Biochemist: What is the target, and where is its site?

Structural biologist: It is filamentous hemagglutinin from Gilliamella, possibly just one domain. The site spans strands bearing Arg116 and Trp126 and loops bearing Lys52, Arg61, Ile93, Glu94 and Lys110. Every structure and outcome here is computed, and none is measured.

Biochemist: The target sequence is MGLSDECPGIKGNIARQEAVFPNNSWGALDDASKTAFDSSKNSVDIWIPKDKHMVGTTATRSAQFNTNNVSEIRNIVKEALKSPNAIFLPNNIEGSFRVVVDMGRAIGTKGQTSIRLIIGNDGKIWNAFPVNSR

Our starting design, a 75-residue minibinder with three helices, is QSFADSLSPEEAARFLEANAAELEREVGDDPGAERLARRIRATVDAYRRRGATPAIVAEMRRFVSLLNDILGLPN

Predicted starting complex, target first:
């Protein structure tokens, strides 16, 4: 598996974000958001994933992890928070920011391979769910 | 075509009312989430008082998109 031109979530997405949206990377986050991101790493073990994002629920419009095991979901989030390939998309005026990480494997019930994290400016994890891209 | 663009102004307002409450419930006690929910409700109140001016409709659609991004709904 090389860096295929048809795999935009790994190679093309990162490069495109840096070239077109310079404020979408780590360097574009303000200091408060960087601190919040680092703090969020310490809260995963007490964070409770939302039922609607777990397989087997009736939340038909929600993105769902392909597991309903809380420990497995927390481990996916921990992996994402350590990834060097995270893309940061600031929403600071709305009290949170987004982190998107290509996990390199299907993690969602509809084949999603990326995770989006919503991190509050105080470091609380607001939400986590599978996405296809950003 | 985005989900927010598919809603009439009244549909957007109802979506925002329901999902501002859901945001607060899902995040829990969080001053940022509380401020965001208040801003969303204030925009819906402006719609209810003044109607669907272009500025109010645009702001409601921006909030619909933002809530979908936060709550993990399709956009």
């Amino acid at each position: 598996m090389g860096l295929s031109d048809e795999c935009p979530g790994i190679k093309g997405n990162i490069a495109r974000q840096e070239a077109v949206f310079p404020n979408n990377s780590w360097g574009a986050l303000d200091d408060a958001s960087k601190t919040a991101f680092d703090s969020s790493k310490n809260s995963v073990d007490i964070w409770i994933p939302k039922d609607k994002h777990m397989v087997g629920t009736t939340a038909t419009r929600s993105a769902q992890f392909n597991t309903n095991n809380v420990s497995e979901i927390r481990n996916i989030v921990k992996e994402a928070l350590k990834s060097p390939n995270a893309i940061f998309l600031p929403n600071n005026i709305e009290g949170s920011f987004r982190v998107v990480v290509d996990m390199g494997r299907a993690i969602g019930t509809k084949g999603q391979t990326s995770i989006r994290l919503i991190i509050g400016n105080d470091g609380k994890i607001w939400n986590a769910f599978p996405v296809n891209s950003r | 075509q985005s989900f927010a663009d598919s809603l009439s102004p009244e549909e957007a307002a109802r979506f925002l009312e329901a999902n501002a409450a859901e945001l607060e419930r899902e995040v829990g006690d969080d001053p940022g989430a509380e401020r965001l929910a208040r801003r969303i409700r204030a925009t819906v109140d402006a719609y209810r008082r003044r109607g669907a001016t272009p500025a109010i409709v645009a702001e409601m659609r921006r909030f619909v998109s933002l809530l979908n991004d936060i709550l993990g709904l399709p956009n």

What happens when the binder takes Phe3Trp, Leu71Val and Leu73Met?

Structural biologist: That mutant is predicted to be severely damaging. Leu71 originally makes backbone hydrogen bonds to target Lys52 and His53, and Leu73 rests against target Arg61. With no reliable pose afterwards, blame cannot be assigned. The start remains our incumbent, the best so far.

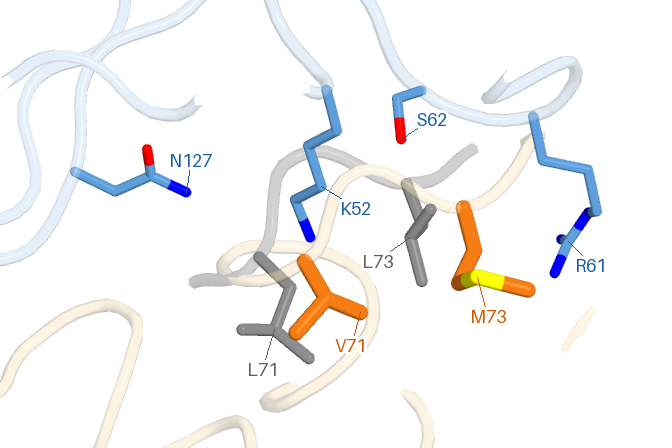
Leu71Val and Leu73Met on the starting pose near target Lys52 and Arg61, with old side chains gray, new ones orange and target residues blue. Only one of the repeated predictions is pictured each time, with dashes for its possible hydrogen bonds; some don't hold up in repeat predictions, and the text doesn't count them.

Biochemist: And Phe63Tyr, Leu66Ile and Pro74Glu?

Structural biologist: Together they are predicted to be advantageous, giving a new incumbent. The pose shifts. In helix 3, Tyr63 makes no lasting contact, while position 66 moves from target Glu94 to the hydrophobic Ile93. In the tail, Glu74 forms a salt bridge with target Lys110 and hydrogen bonds with Gln112 and the Arg61 backbone. Proline has neither charge nor a backbone NH, so that swap plausibly helps, though it is not isolated.

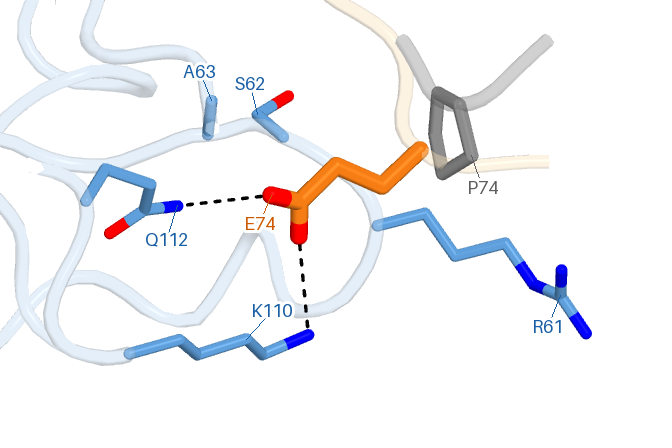
Pro74Glu beside target Arg61, Lys110 and Gln112.

Biochemist: What about Val27Leu, in the loop after helix 1?

Structural biologist: It is predicted to be damaging. Leucine still meets target Trp126, but the backbone hydrogen bond to target Lys124 goes, as do binder Leu23's packing on Trp126 and Glu26's bond to target Lys50. The longer side chain may displace its neighbours.

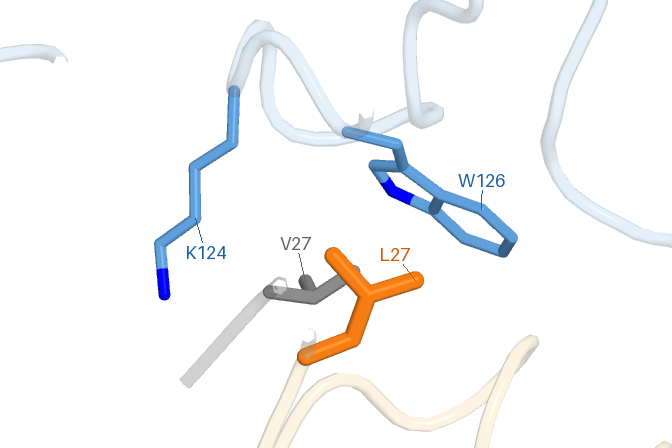
Val27Leu beside target Lys124 and Trp126.

Biochemist: How does Ala33Gly fare in helix 2?

Structural biologist: The swap is predicted to be damaging. Alanine lies against target Trp126, whereas glycine only grazes Ile93. The pose moves, and binder residues 23, 26 and 27 lose contacts. Removing the methyl group probably costs both packing and helix stability.

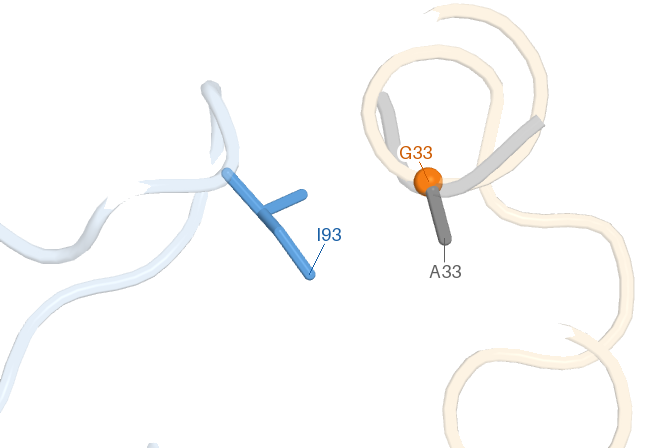
Ala33Gly near target Ile93, with the old binder overlaid on the new pose.

Biochemist: And Leu73His in the tail?

Structural biologist: This is predicted to be advantageous and joins the incumbent. Leucine by now only brushes the target, but histidine hydrogen-bonds to its Lys52 and packs against Ser62. Binder Phe3 and Asn68 also engage target Arg61, although Glu74 loses some contacts. A polar ring seems to suit this polar surface.

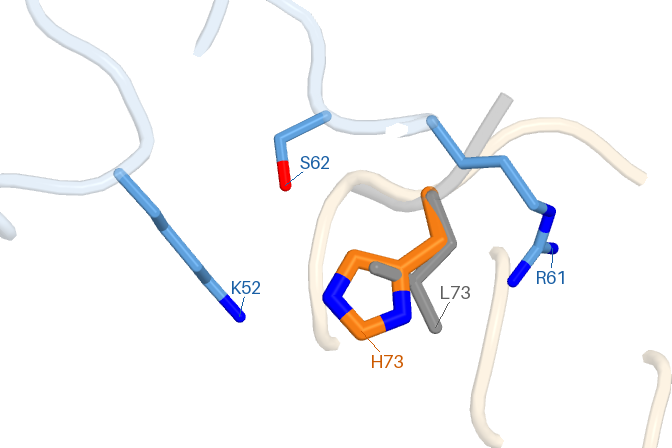
Leu73His among target Lys52, Arg61 and Ser62.

Biochemist: What does Glu74Asp do?

Structural biologist: It is predicted to be damaging, although the salt bridge to target Lys110 survives. Binder Phe3 and Asn68 let go of target Arg61, and His73 of target Lys52. The shorter acid may pull the tail out of position, so charge alone seems insufficient.

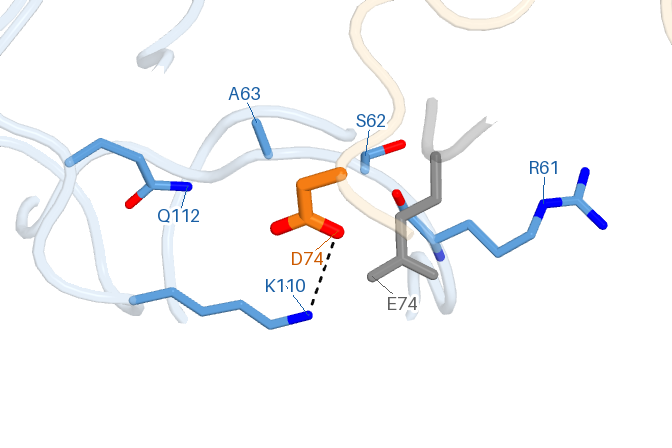
Glu74Asp near target Arg61, Ala63 and Lys110.

Biochemist: Suppose we combine Asp30Arg, Arg35Met and Asn68Val?

Structural biologist: The combination is predicted to be strongly damaging. Position 30 stays against target Trp126, but Met35 gives up a salt bridge to target Glu94, Val68 gives up a hydrogen bond to target Arg61, and the pose shifts. Either lost polar link could contribute.

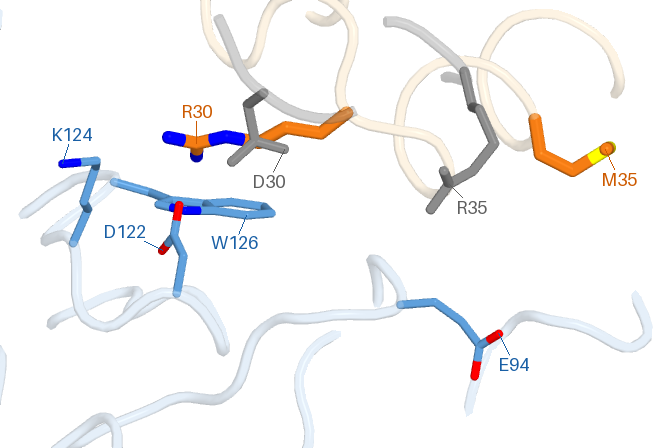
Asp30Arg and Arg35Met with target Glu94, Asp122 and Trp126.

Biochemist: What of Arg39Lys, Ile66Phe and Gly72Ala?

Structural biologist: These are predicted to be severely damaging, leaving no credible pose. Arg39 and Ile66 have little target contact in the incumbent, whereas Gly72 pairs its backbone with that of target Ala63. Alanine might hinder the turn there, but the other swaps could matter too.

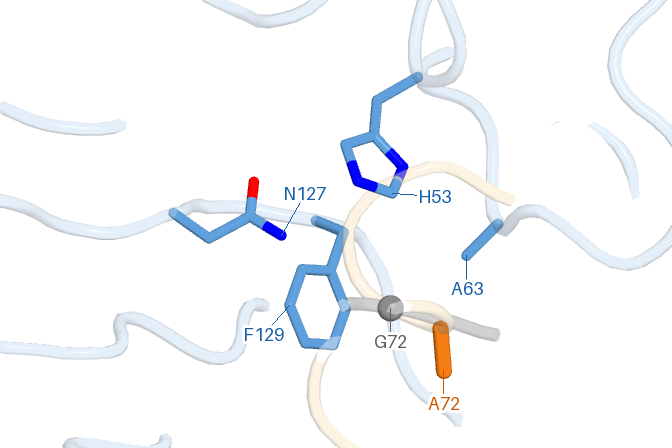
Gly72Ala on the incumbent's pose, near target His53 and Ala63.

Biochemist: And Asn75Gln, at the binder's C-terminus?

Structural biologist: It is predicted to be strongly damaging. Asparagine has no persistent contact, glutamine just skims target Arg61, and binder Asn68 loses its bond to that arginine. The contacts hardly explain so large an effect.

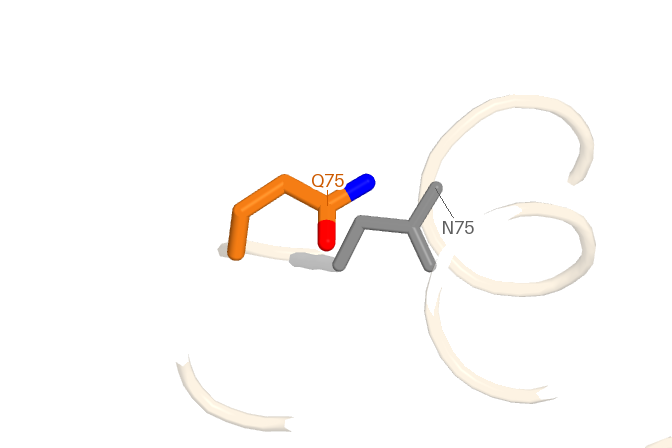
Asn75Gln, with no target residue close enough to draw.

Biochemist: How about Ala33Phe, Arg35Gln and Glu74Leu?

Structural biologist: This mutant is predicted to be severely damaging and yields no dependable pose. It removes the charges that pair with target Glu94 and Lys110 while adding bulk to helix 2, and those effects cannot be separated.

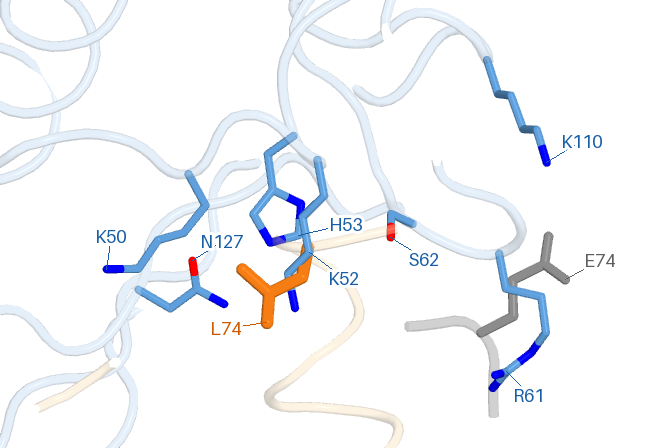
Glu74Leu on the incumbent's pose, near target Arg61 and Lys110.

Biochemist: Then Val27Ile, Gly28Leu and His73Gln?

Structural biologist: The set is predicted to be very damaging. Ile27 keeps contact with target Trp126, and position 28 still has no steady partner. Gln73 loses histidine's bond to target Lys52, while binder Asn68 and Glu74 shed contacts with target Arg61. Polarity alone may not suffice at 73, though the loop swaps confound this.

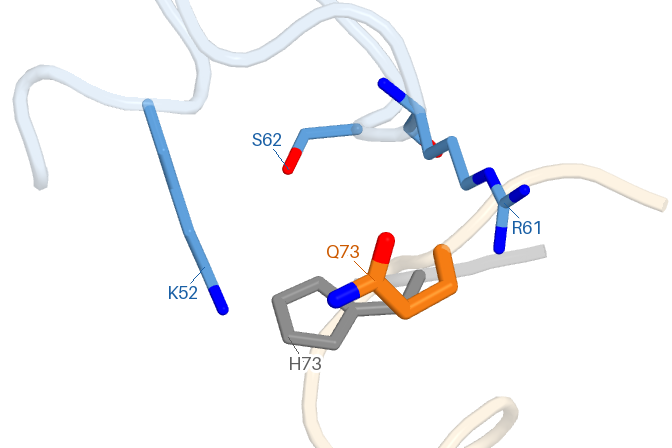
His73Gln among target Lys52, Arg61 and Ser62.

Biochemist: What comes of Glu22Thr, Arg62Lys and Glu74Gly?

Structural biologist: They are predicted to be severely damaging, with no convincing pose. Binder Arg62 has no stable contact to lose, but Glu22 and Glu74 pair with target Lys52 and Lys110. Removing both acids plausibly costs two anchors.

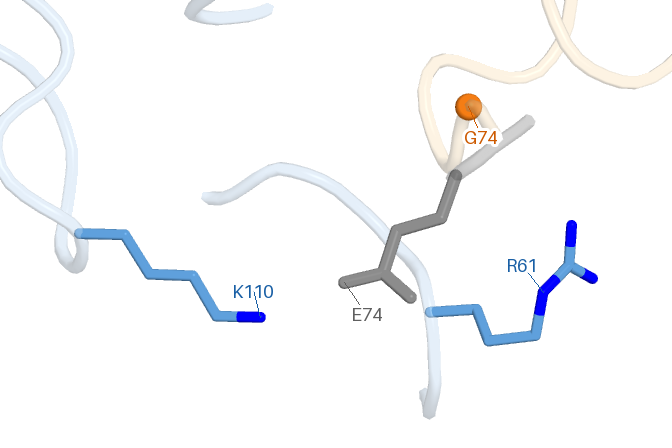
Glu74Gly on the incumbent's pose, beside target Arg61 and Lys110.

Biochemist: And Glu26Asp, Val27Leu and Gly72Ala?

Structural biologist: The trio is predicted to be severely damaging, and its pose is unresolved. Glu26 lies along target Lys50 and pairs with Lys52, which a shorter acid might struggle to reach. Val27Leu is already unfavorable alone, and Gly72Ala may disturb the backbone link to target Ala63.

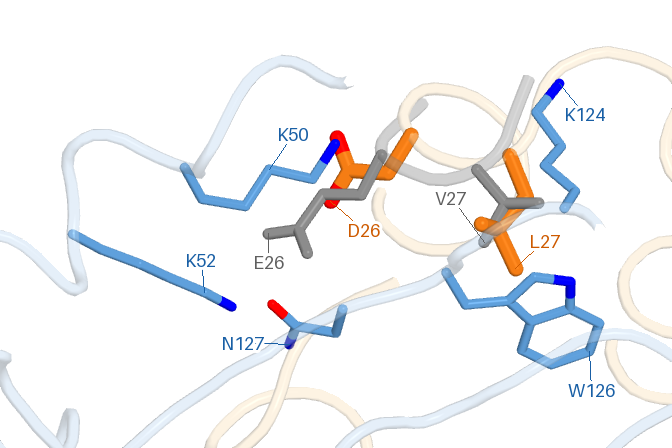
Glu26Asp and Val27Leu on the incumbent's pose, near target Lys50, Lys52 and Trp126.

Biochemist: Where do Phe15Tyr, Asn19Asp and Asp30Glu take us?

Structural biologist: They are predicted to be advantageous, and all enter the incumbent. In helix 1, Tyr15 packs against target Arg61, which phenylalanine only brushes, while Asp19 has no steady partner. Glu30 stays on target Trp126, despite nearing the like-charged Asp122. Binder Ala33 gains target Ile93, and His73 releases target Lys52. Aromatic packing on arginine may help, but no swap earns sole credit.

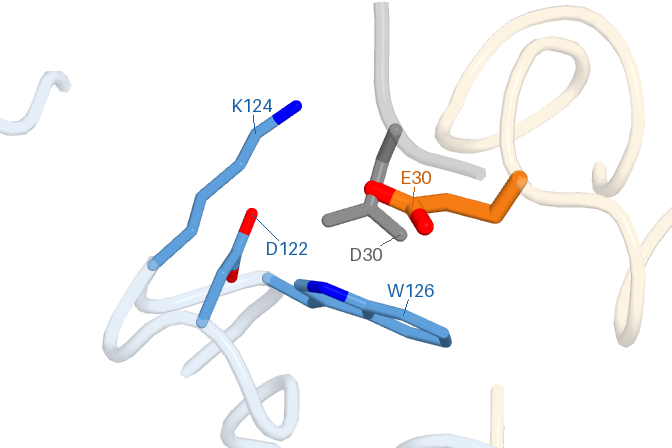
Asp30Glu beside target Asp122, Lys124 and Trp126.

Biochemist: What about Phe3Glu, Asn68Tyr and Glu74Gln?

Structural biologist: That mutant is predicted to be damaging. Positions 3 and 68 both leave target Arg61, and Gln74 forfeits the salt bridge to target Lys110. New hydrogen bonds from Gln74 to target Ser62 and Gln112, and a bridge from binder Asp19 to Arg61, apparently fail to compensate.

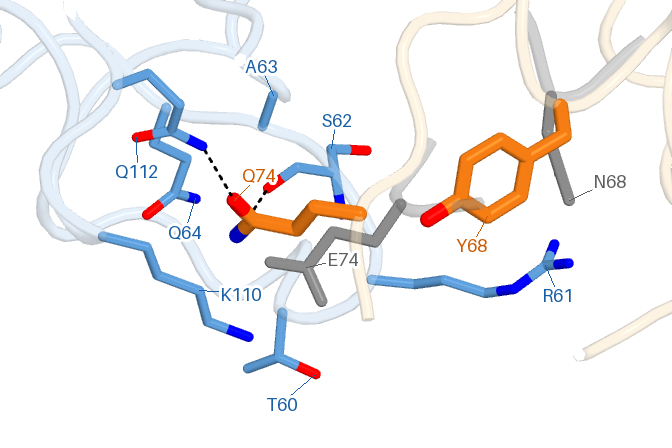
Glu74Gln and Asn68Tyr around target Arg61, Ser62, Lys110 and Gln112.

Biochemist: And Gly32Asn, Ala33Ile and Ile66Ser?

Structural biologist: These are predicted to be strongly damaging. Asn32 and Ser66 add hydrogen bonds to target Glu94 and Asn92 respectively, and Ile33 stays against target Ile93. However, binder Arg35 loses its bridge to Glu94, and Glu30 leaves target Trp126. Those losses may outweigh the new bonds.

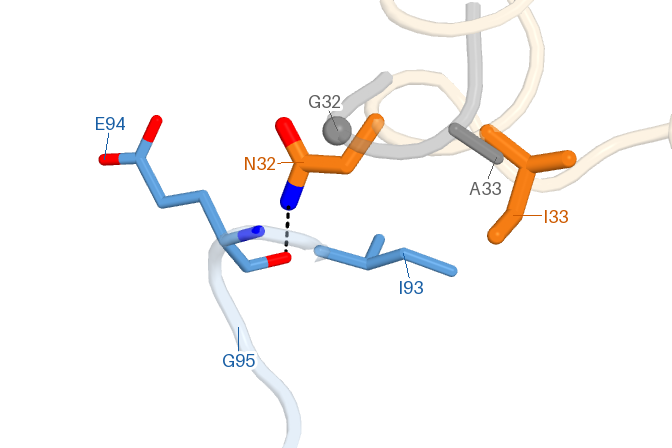
Gly32Asn and Ala33Ile near target Ile93 and Glu94.

Biochemist: How do Val27Gly, Arg35His and Ile70Tyr fare?

Structural biologist: Together they are predicted to be very damaging. Tyr70 reaches target Ile118 and Trp126, but Gly27 abandons Trp126, His35 loses target Glu94, and the pose shifts. The larger ring apparently cannot make up for those losses, and may itself force the move.

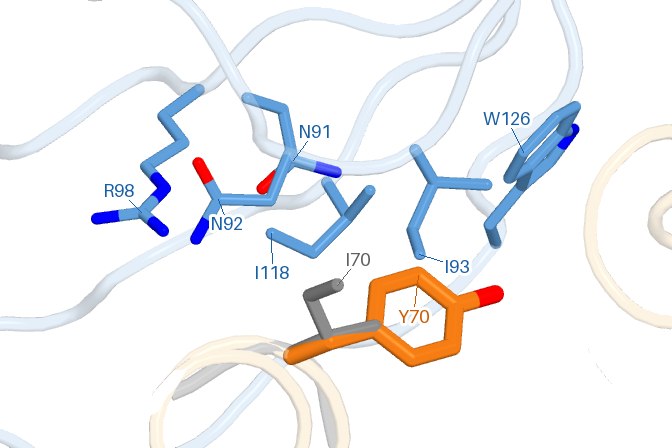
Ile70Tyr among target Ile93, Ile118 and Trp126.

Biochemist: Which design comes out best overall?

Structural biologist: The one carrying Phe15Tyr, Asn19Asp, Asp30Glu, Phe63Tyr, Leu66Ile, Leu73His and Pro74Glu. It is predicted to be far better than the start, with a confidently modelled interface. Its sequence is QSFADSLSPEEAARYLEADAAELEREVGDEPGAERLARRIRATVDAYRRRGATPAIVAEMRRYVSILNDILGHEN

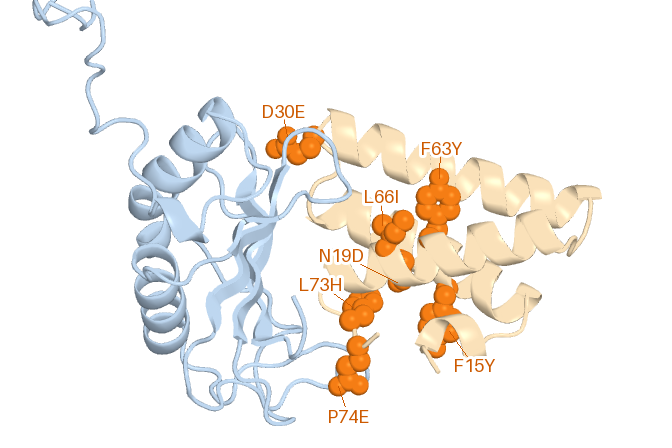
The final complex, with the target pale blue, the binder pale orange and side chains that differ from the start as orange spheres.

Biochemist: So what does this target want from a binder?

Structural biologist: The predictions favor a tail that follows the target's backbone, with Gly72 bonded to Ala63 and Glu74 to Arg61. Target Arg61 is also surrounded by the binder's aromatic Phe3, Tyr15 and His73 and polar Asn68. Complementary charges recur: binder Glu22 and Glu26 face Lys52, Asp69 faces Arg116, Glu74 faces Lys110, and Arg35 faces Glu94. Modest hydrophobic side chains supply packing, with Val27 on target Trp126 and Ala33, Leu36 and Ile70 on target Ile93.

Single swaps argue against leucine at 27, glycine at 33, aspartate at 74 and glutamine at 75. More tentatively, since the evidence comes from combined swaps, the predictions favor keeping Gly72 and preserving the charges at 35 and 74.